# A minibinder against a 2Fe-2S ferredoxin-type domain

The surface this binder covers is a short, leucine-rich helix and its neighboring loops, with a tryptophan and several glutamates around the leucines. It belongs to a 2Fe-2S ferredoxin-type domain-containing protein from the Nitrospinae/Tectomicrobia group.

Target: MATVRIENLGIEYEGETGWNLLECDLLREVDHPHDCGGNCACSTCKVAVILGGENLSPQGEDERDTLDAYGWDPDAFRLACQCVIQGGGEIVIRLPDPE

Starting binder: SNYVMTVEREKDETLVSWEKEGKLSEKKGKRLAKEIVKDAGLAPDSDVDSMTFELKYKSINSLLYRLSNKDITIRVLFHQDGNELYFLALARPN

Folding the sequences together gives this model.
Amino acid sequence: MATVRIENLGIEYEGETGWNLLECDLLREVDHPHDCGGNCACSTCKVAVILGGENLSPQGEDERDTLDAYGWDPDAFRLACQCVIQGGGEIVIRLPDPE
Amino acid sequence: SNYVMTVEREKDETLVSWEKEGKLSEKKGKRLAKEIVKDAGLAPDSDVDSMTFELKYKSINSLLYRLSNKDITIRVLFHQDGNELYFLALARPN
């Protein structure tokens, strides 16, 4: 279990190790955009990781390629559907502003 | 079916998790979600059969179902990893 905080929404919950951030958010009915349905084929589930990135699975090439294809810096952002919780520490993220 | 049930409770919420071997489909997931809710005692069996039932999220590996009535909302999330099927259930009073 990791403590997940969504800074810009004021939401906190305990997320399960082995599940990705998008799944965990949706389980708690967080309004998290996911146009491709969590298939690493869009950038709408994009998050900024403020704290605790070491508690998430490493960023893969597919994720980096997708972020880059949509014009986002892969070193500054993650796709929540690709962020698997691996550690028991704190994770702080920001969801994108509405568009 | 072989599974391990884990039940956790936090602030009027109940979290249940299992491991189950199998292939995920929308039809199987609908049946399993109702069975999990009944087996874990998250709502009376008669209520489960009459609840509003929605598929809220679908990916290549995941399904999220929402069961609700005026008193309670229950979310059942499935995740397929190879031949392993995992699930969580979260029940919250309305």

The 94-residue binder lays its β-sheet across target helix residues L22, E23, L26 and L27, reaching E16, W19 and E29 in the loops. All structures and outcomes here are computed predictions, not measurements. Each trial is compared with the template, the best design up to that point.

## 1. Y57L

Binder Y57, on strand 3, rests against target L22, L26, H34 and G37 and hydrogen-bonds to the G37 backbone. With leucine, the design ranks far lower and has no reliable docked position. Leucine is hydrophobic, but the ring's reach and its hydroxyl are probably missed.

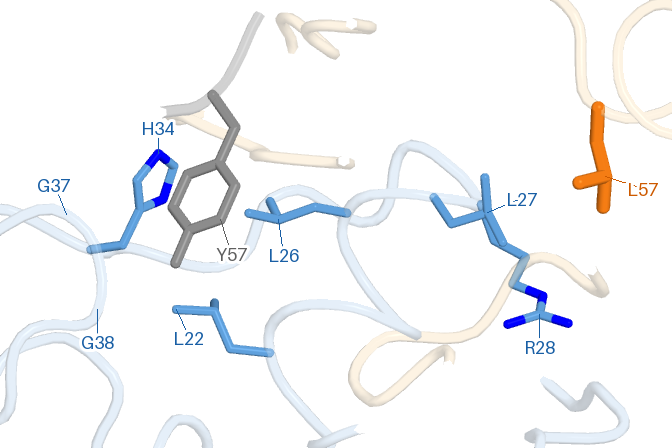
Y57L overlaid on the template's pose near target L22, L26, H34 and G37, with the old side chain gray, the new one orange and target residues blue. Throughout, dashed lines are the polar contacts of just the one model drawn; the text counts only contacts that most of the models share.

## 2. L64Y+L77F

On binder strands 4 and 5, L64 contacts target L26 and L27, while L77 contacts W19, E23 and L27. The aromatic pair ranks far lower, with no convincing binding mode. The rings may crowd the middle of the interface, though either could be responsible.

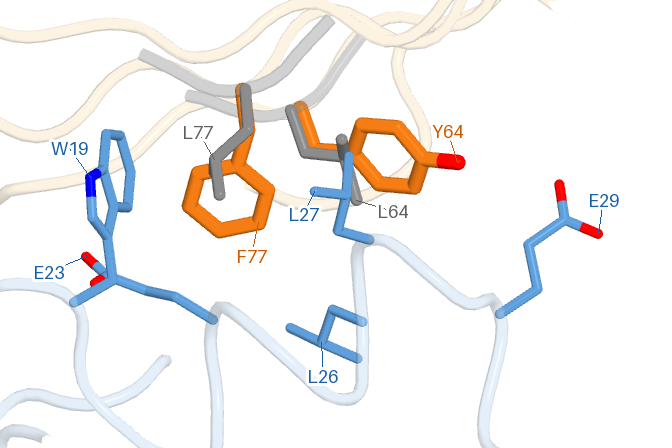
L64Y+L77F with target W19, E23, L26 and L27.

## 3. S62N

Binder S62, on strand 4, hydrogen-bonds to target E23. Asparagine ranks much lower and leaves the binder's placement uncertain. It can also donate hydrogen bonds, so its size or geometry is the likelier problem.

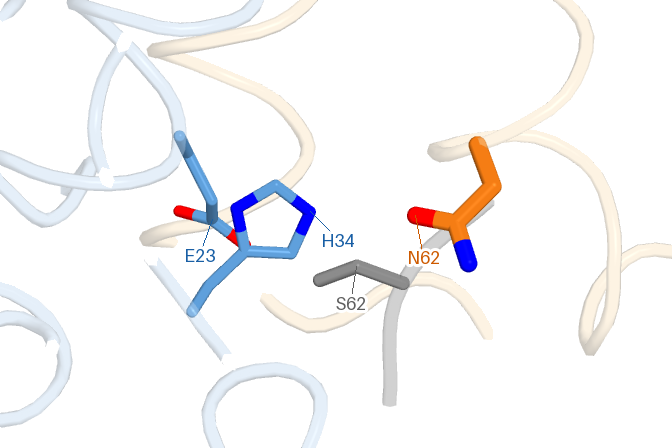
S62N overlaid on the template's pose beside target E23 and H34.

## 4. Y57R

Arginine now replaces the binder tyrosine that lies against target L22, L26, H34 and G37. This ranks far below the template, without a dependable pose. A flexible, charged side chain is probably a poor substitute for a ring beside leucines.

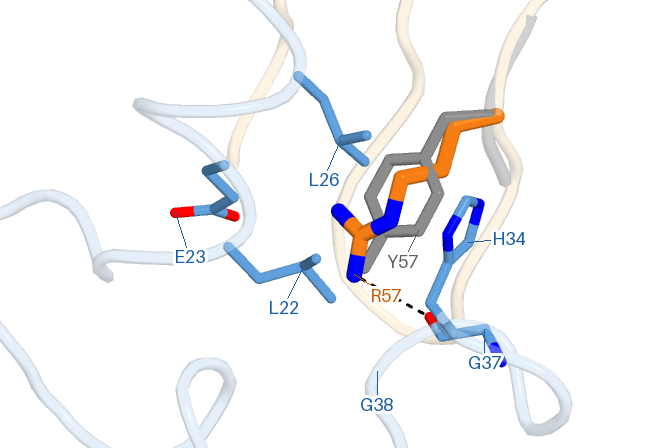
Y57R with target L22, L26, H34 and G37.

## 5. Y57V

The same tyrosine, spanning the target's helix and G37 loop, becomes valine. The variant ranks far lower and cannot be placed with confidence. Valine suits a strand, but presumably cannot bridge that gap.

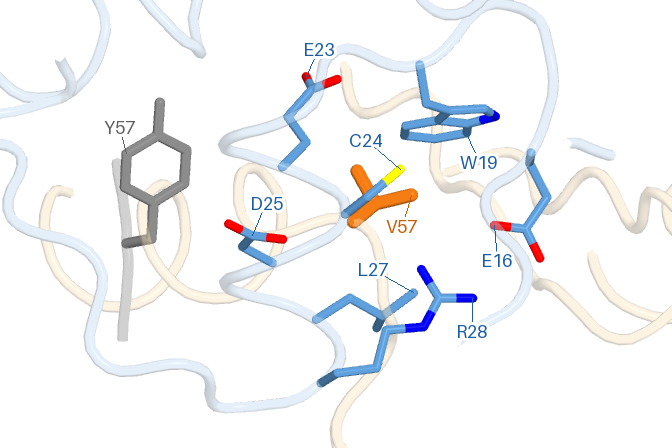
Y57V overlaid on the template's pose, with target W19, E23 and L27.

## 6. L15F+L88R

Binder L15, on strand 2, grazes target E16, and L88, on strand 6, sits against E16, W19 and L27. Together the mutations rank lower. F15 and binder L90 gain contact with target R28, and R88 keeps the W19 and L27 contacts while forming a salt bridge to E16. It also brings positive charge close to R28, which may outweigh those gains.

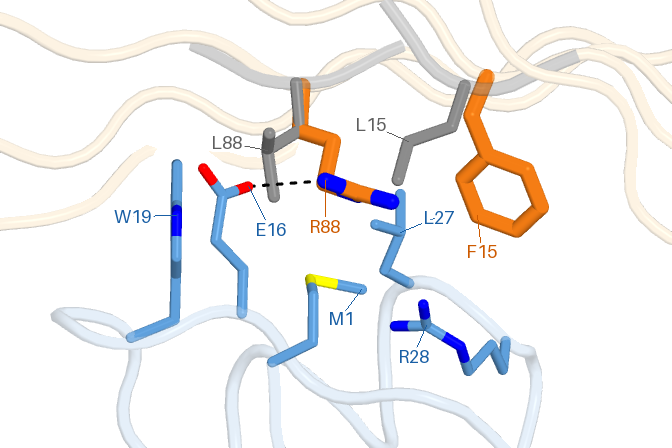
L15F+L88R with target E16, W19, L27 and R28.

## 7. L90Y

Farther along strand 6, binder L90 leans on target L27. Tyrosine here ranks lower, although it contacts L27 and R28 and hydrogen-bonds to E16 and R28. The contacts do not explain the drop.

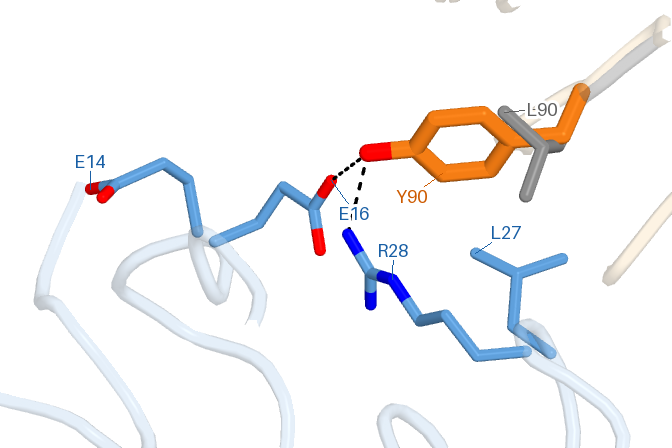
L90Y with target E16, L27 and R28.

## 8. H79L+Y86Q

Binder H79 (strand 5) and Y86 (strand 6) both touch target W19, and H79 also packs against and hydrogen-bonds to E23. The double mutant ranks far lower, and its docking is uncertain. Losing the histidine's hydrogen bond or the rings around W19 could account for this.

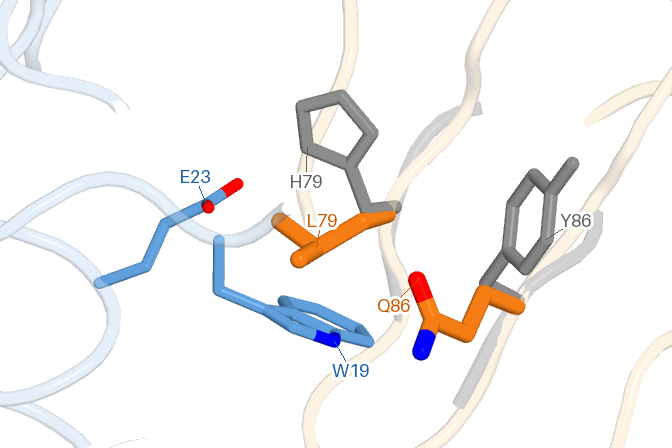
H79L+Y86Q overlaid on the template's pose beside target W19 and E23.

## 9. R75N

Binder R75, on strand 5, lies along target L27 and E29, hydrogen-bonding to the L27 backbone and forming a salt bridge with E29. Asparagine ranks higher, and this design becomes the template.

N75 keeps the backbone bond and hydrogen-bonds to E29. Binder R66 now packs against E29, binder L90 against target R28, and binder R92 bonds to the R28 backbone, while binder H79 loses its packing against E23. The shorter side chain may let this end of the sheet settle closer.

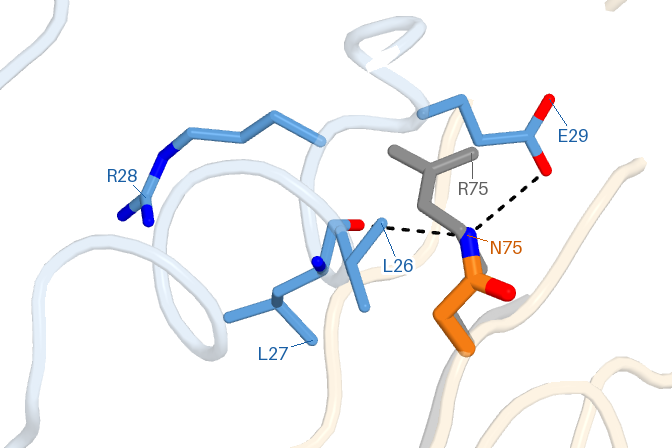
R75N with target L27, R28 and E29.

## 10. Y86Q

Binder Y86, which rests on target W19, now becomes glutamine by itself. The ranking is essentially unchanged, so the template stays. Q86 still contacts W19, and binder H79 regains its packing against E23. This points to H79L as the damaging mutation in trial 8, although the template differed.

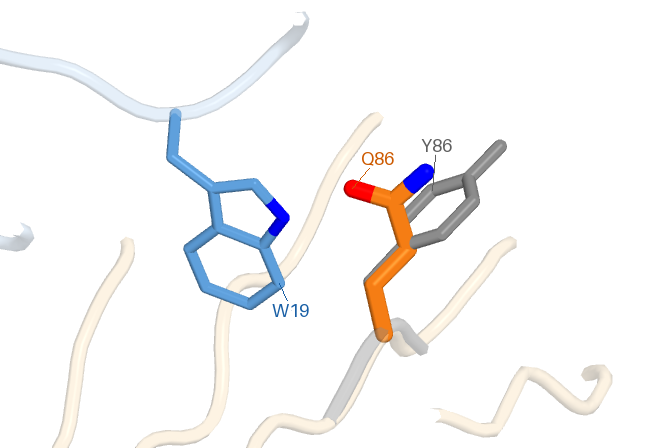
Y86Q beside target W19.

## 11. F87I

Binder F87, on strand 6, only brushes target W19. Isoleucine ranks higher and is carried forward. Its contact with W19 is just as marginal, so the interface offers no explanation; an effect on the binder's own packing is possible.

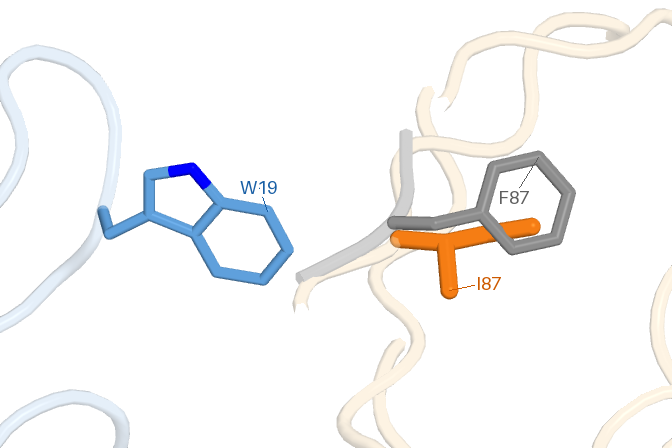
F87I beside target W19.

## 12. L15M+L88Y

In this template, binder L15 grazes target E16 and L27, and L88 sits against E16, W19 and L27. The pair ranks far lower. Y88 keeps the same partners, and M15 skims L27 and R28, so no major contact is lost. Tyrosine may be too bulky, but the two effects cannot be separated.

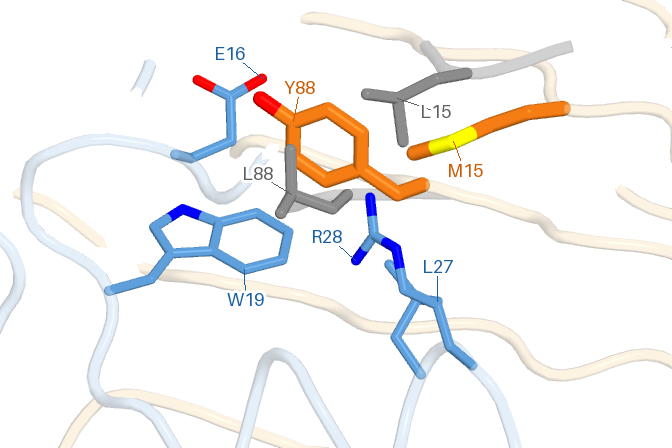
L15M+L88Y with target E16, W19, L27 and R28.

## 13. L15K+S62K

Lysines replace binder L15, at the fringe of target E16 and L27, and S62, which hydrogen-bonds to E23. The result ranks much lower, even though K15 forms a salt bridge with E16 and K62 with E23. K15 also approaches the positive target R28, and binder H79 loses its hydrogen bond to E23. Either cost could exceed the value of the new charge pairs.

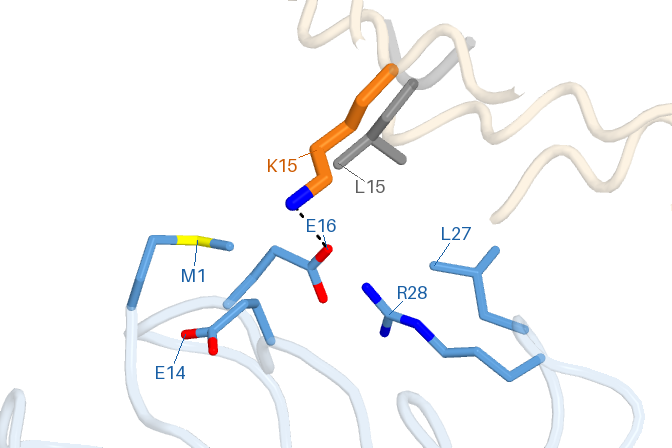
L15K with target E16, L27 and R28.

## 14. Y86F

This mutation removes the hydroxyl from binder Y86, next to target W19. It ranks about level with the template and is not kept. F86 still lies against W19, suggesting that the hydroxyl contributes little.

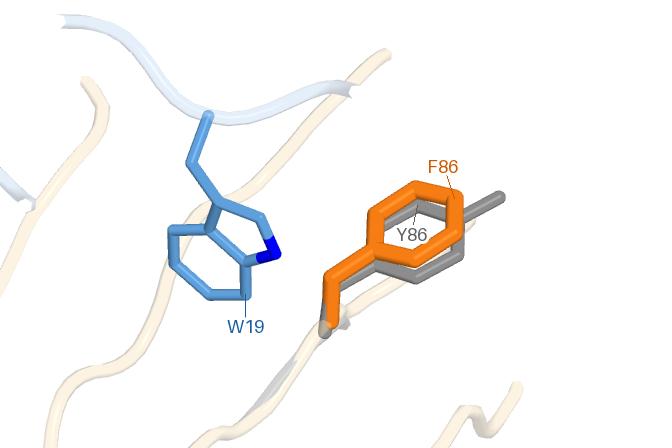
Y86F beside target W19.

## 15. I72V+Y86Q

Binder I72, on strand 5, has no consistent target contact, while Y86 touches W19. The ranking hardly moves, and the template is retained. V72 makes no stable contact either, and Q86 maintains the one with W19, as in trial 10.

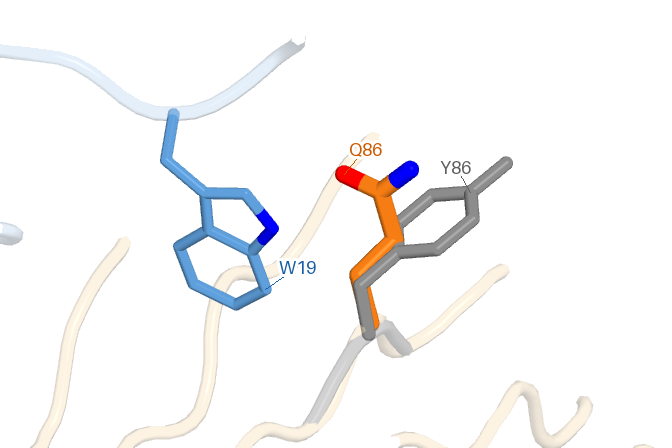
Y86Q with target W19.

## 16. I60S

Binder I60 sits in a loop against target N39. Serine ranks about the same and is not adopted. It only grazes N39, so packing at this edge seems dispensable.

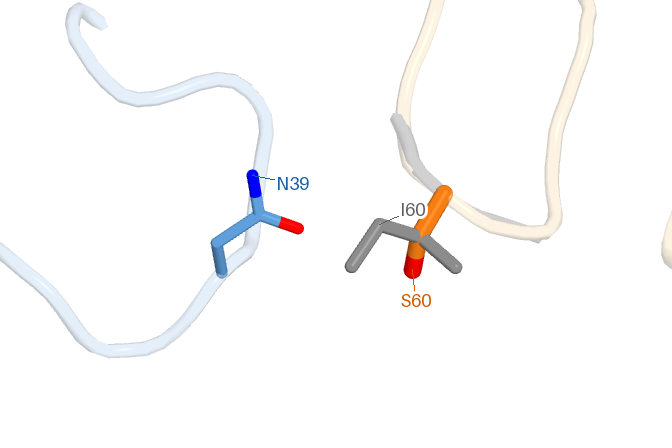
I60S beside target N39.

## 17. H79R+I87A

Binder H79 here contacts target W19 and E23, with a hydrogen bond to E23, and I87 brushes W19. This combination ranks higher and becomes the template. R79 stays against W19 and trades E23 for a hydrogen bond to the target G18 backbone, while A87 remains marginal. Arginine's reach may help, but neither mutation is tested alone.

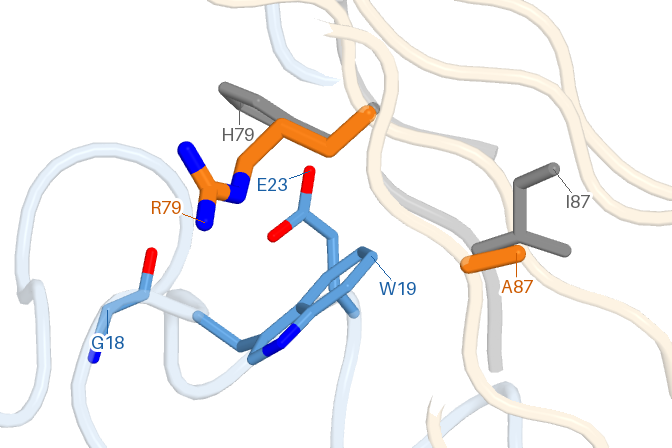
H79R+I87A with target G18, W19 and E23.

## The final design and what the target wants

The best design is that of trial 17. It carries R75N+H79R+F87A relative to the start, ranks far higher, and has a confidently predicted interface.

Final binder: SNYVMTVEREKDETLVSWEKEGKLSEKKGKRLAKEIVKDAGLAPDSDVDSMTFELKYKSINSLLYRLSNKDITINVLFRQDGNELYALALARPN

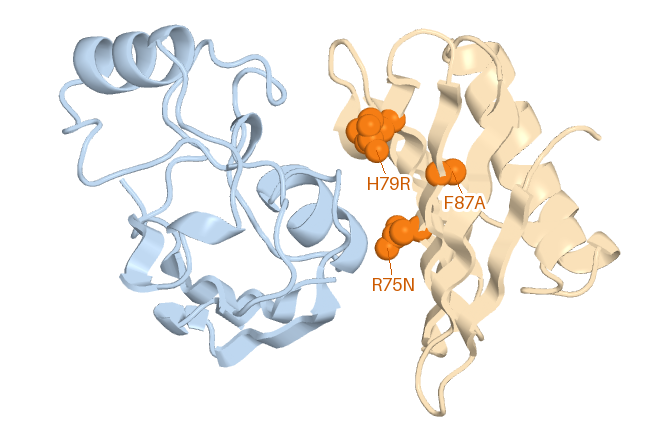
The final complex, with the target pale blue, the binder pale orange and side chains that differ from the start as orange spheres.

The predictions favor leucines at binder positions 64, 77, 88 and 90, covering target W19, L26 and L27. Beside them, they favor tyrosine at 57 to reach the target G37 backbone and a small serine at 62 for target E23. Around the rim, the preferred binder residues hydrogen-bond to the target backbone: N75 to L27, R79 to G18 and R92 to R28, with R66 pairing with E29.

Binder position 86 accepts tyrosine, phenylalanine or glutamine, 60 tolerates serine, and the higher-ranked designs have something smaller than phenylalanine at 87. The predictions argue against replacing Y57, enlarging S62, putting aromatics in place of the central leucines, or adding positive charge at 15 or 88 near target R28, though several of these lessons rest on paired mutations. An extra salt bridge or hydrogen bond does not by itself improve predicted binding on this surface.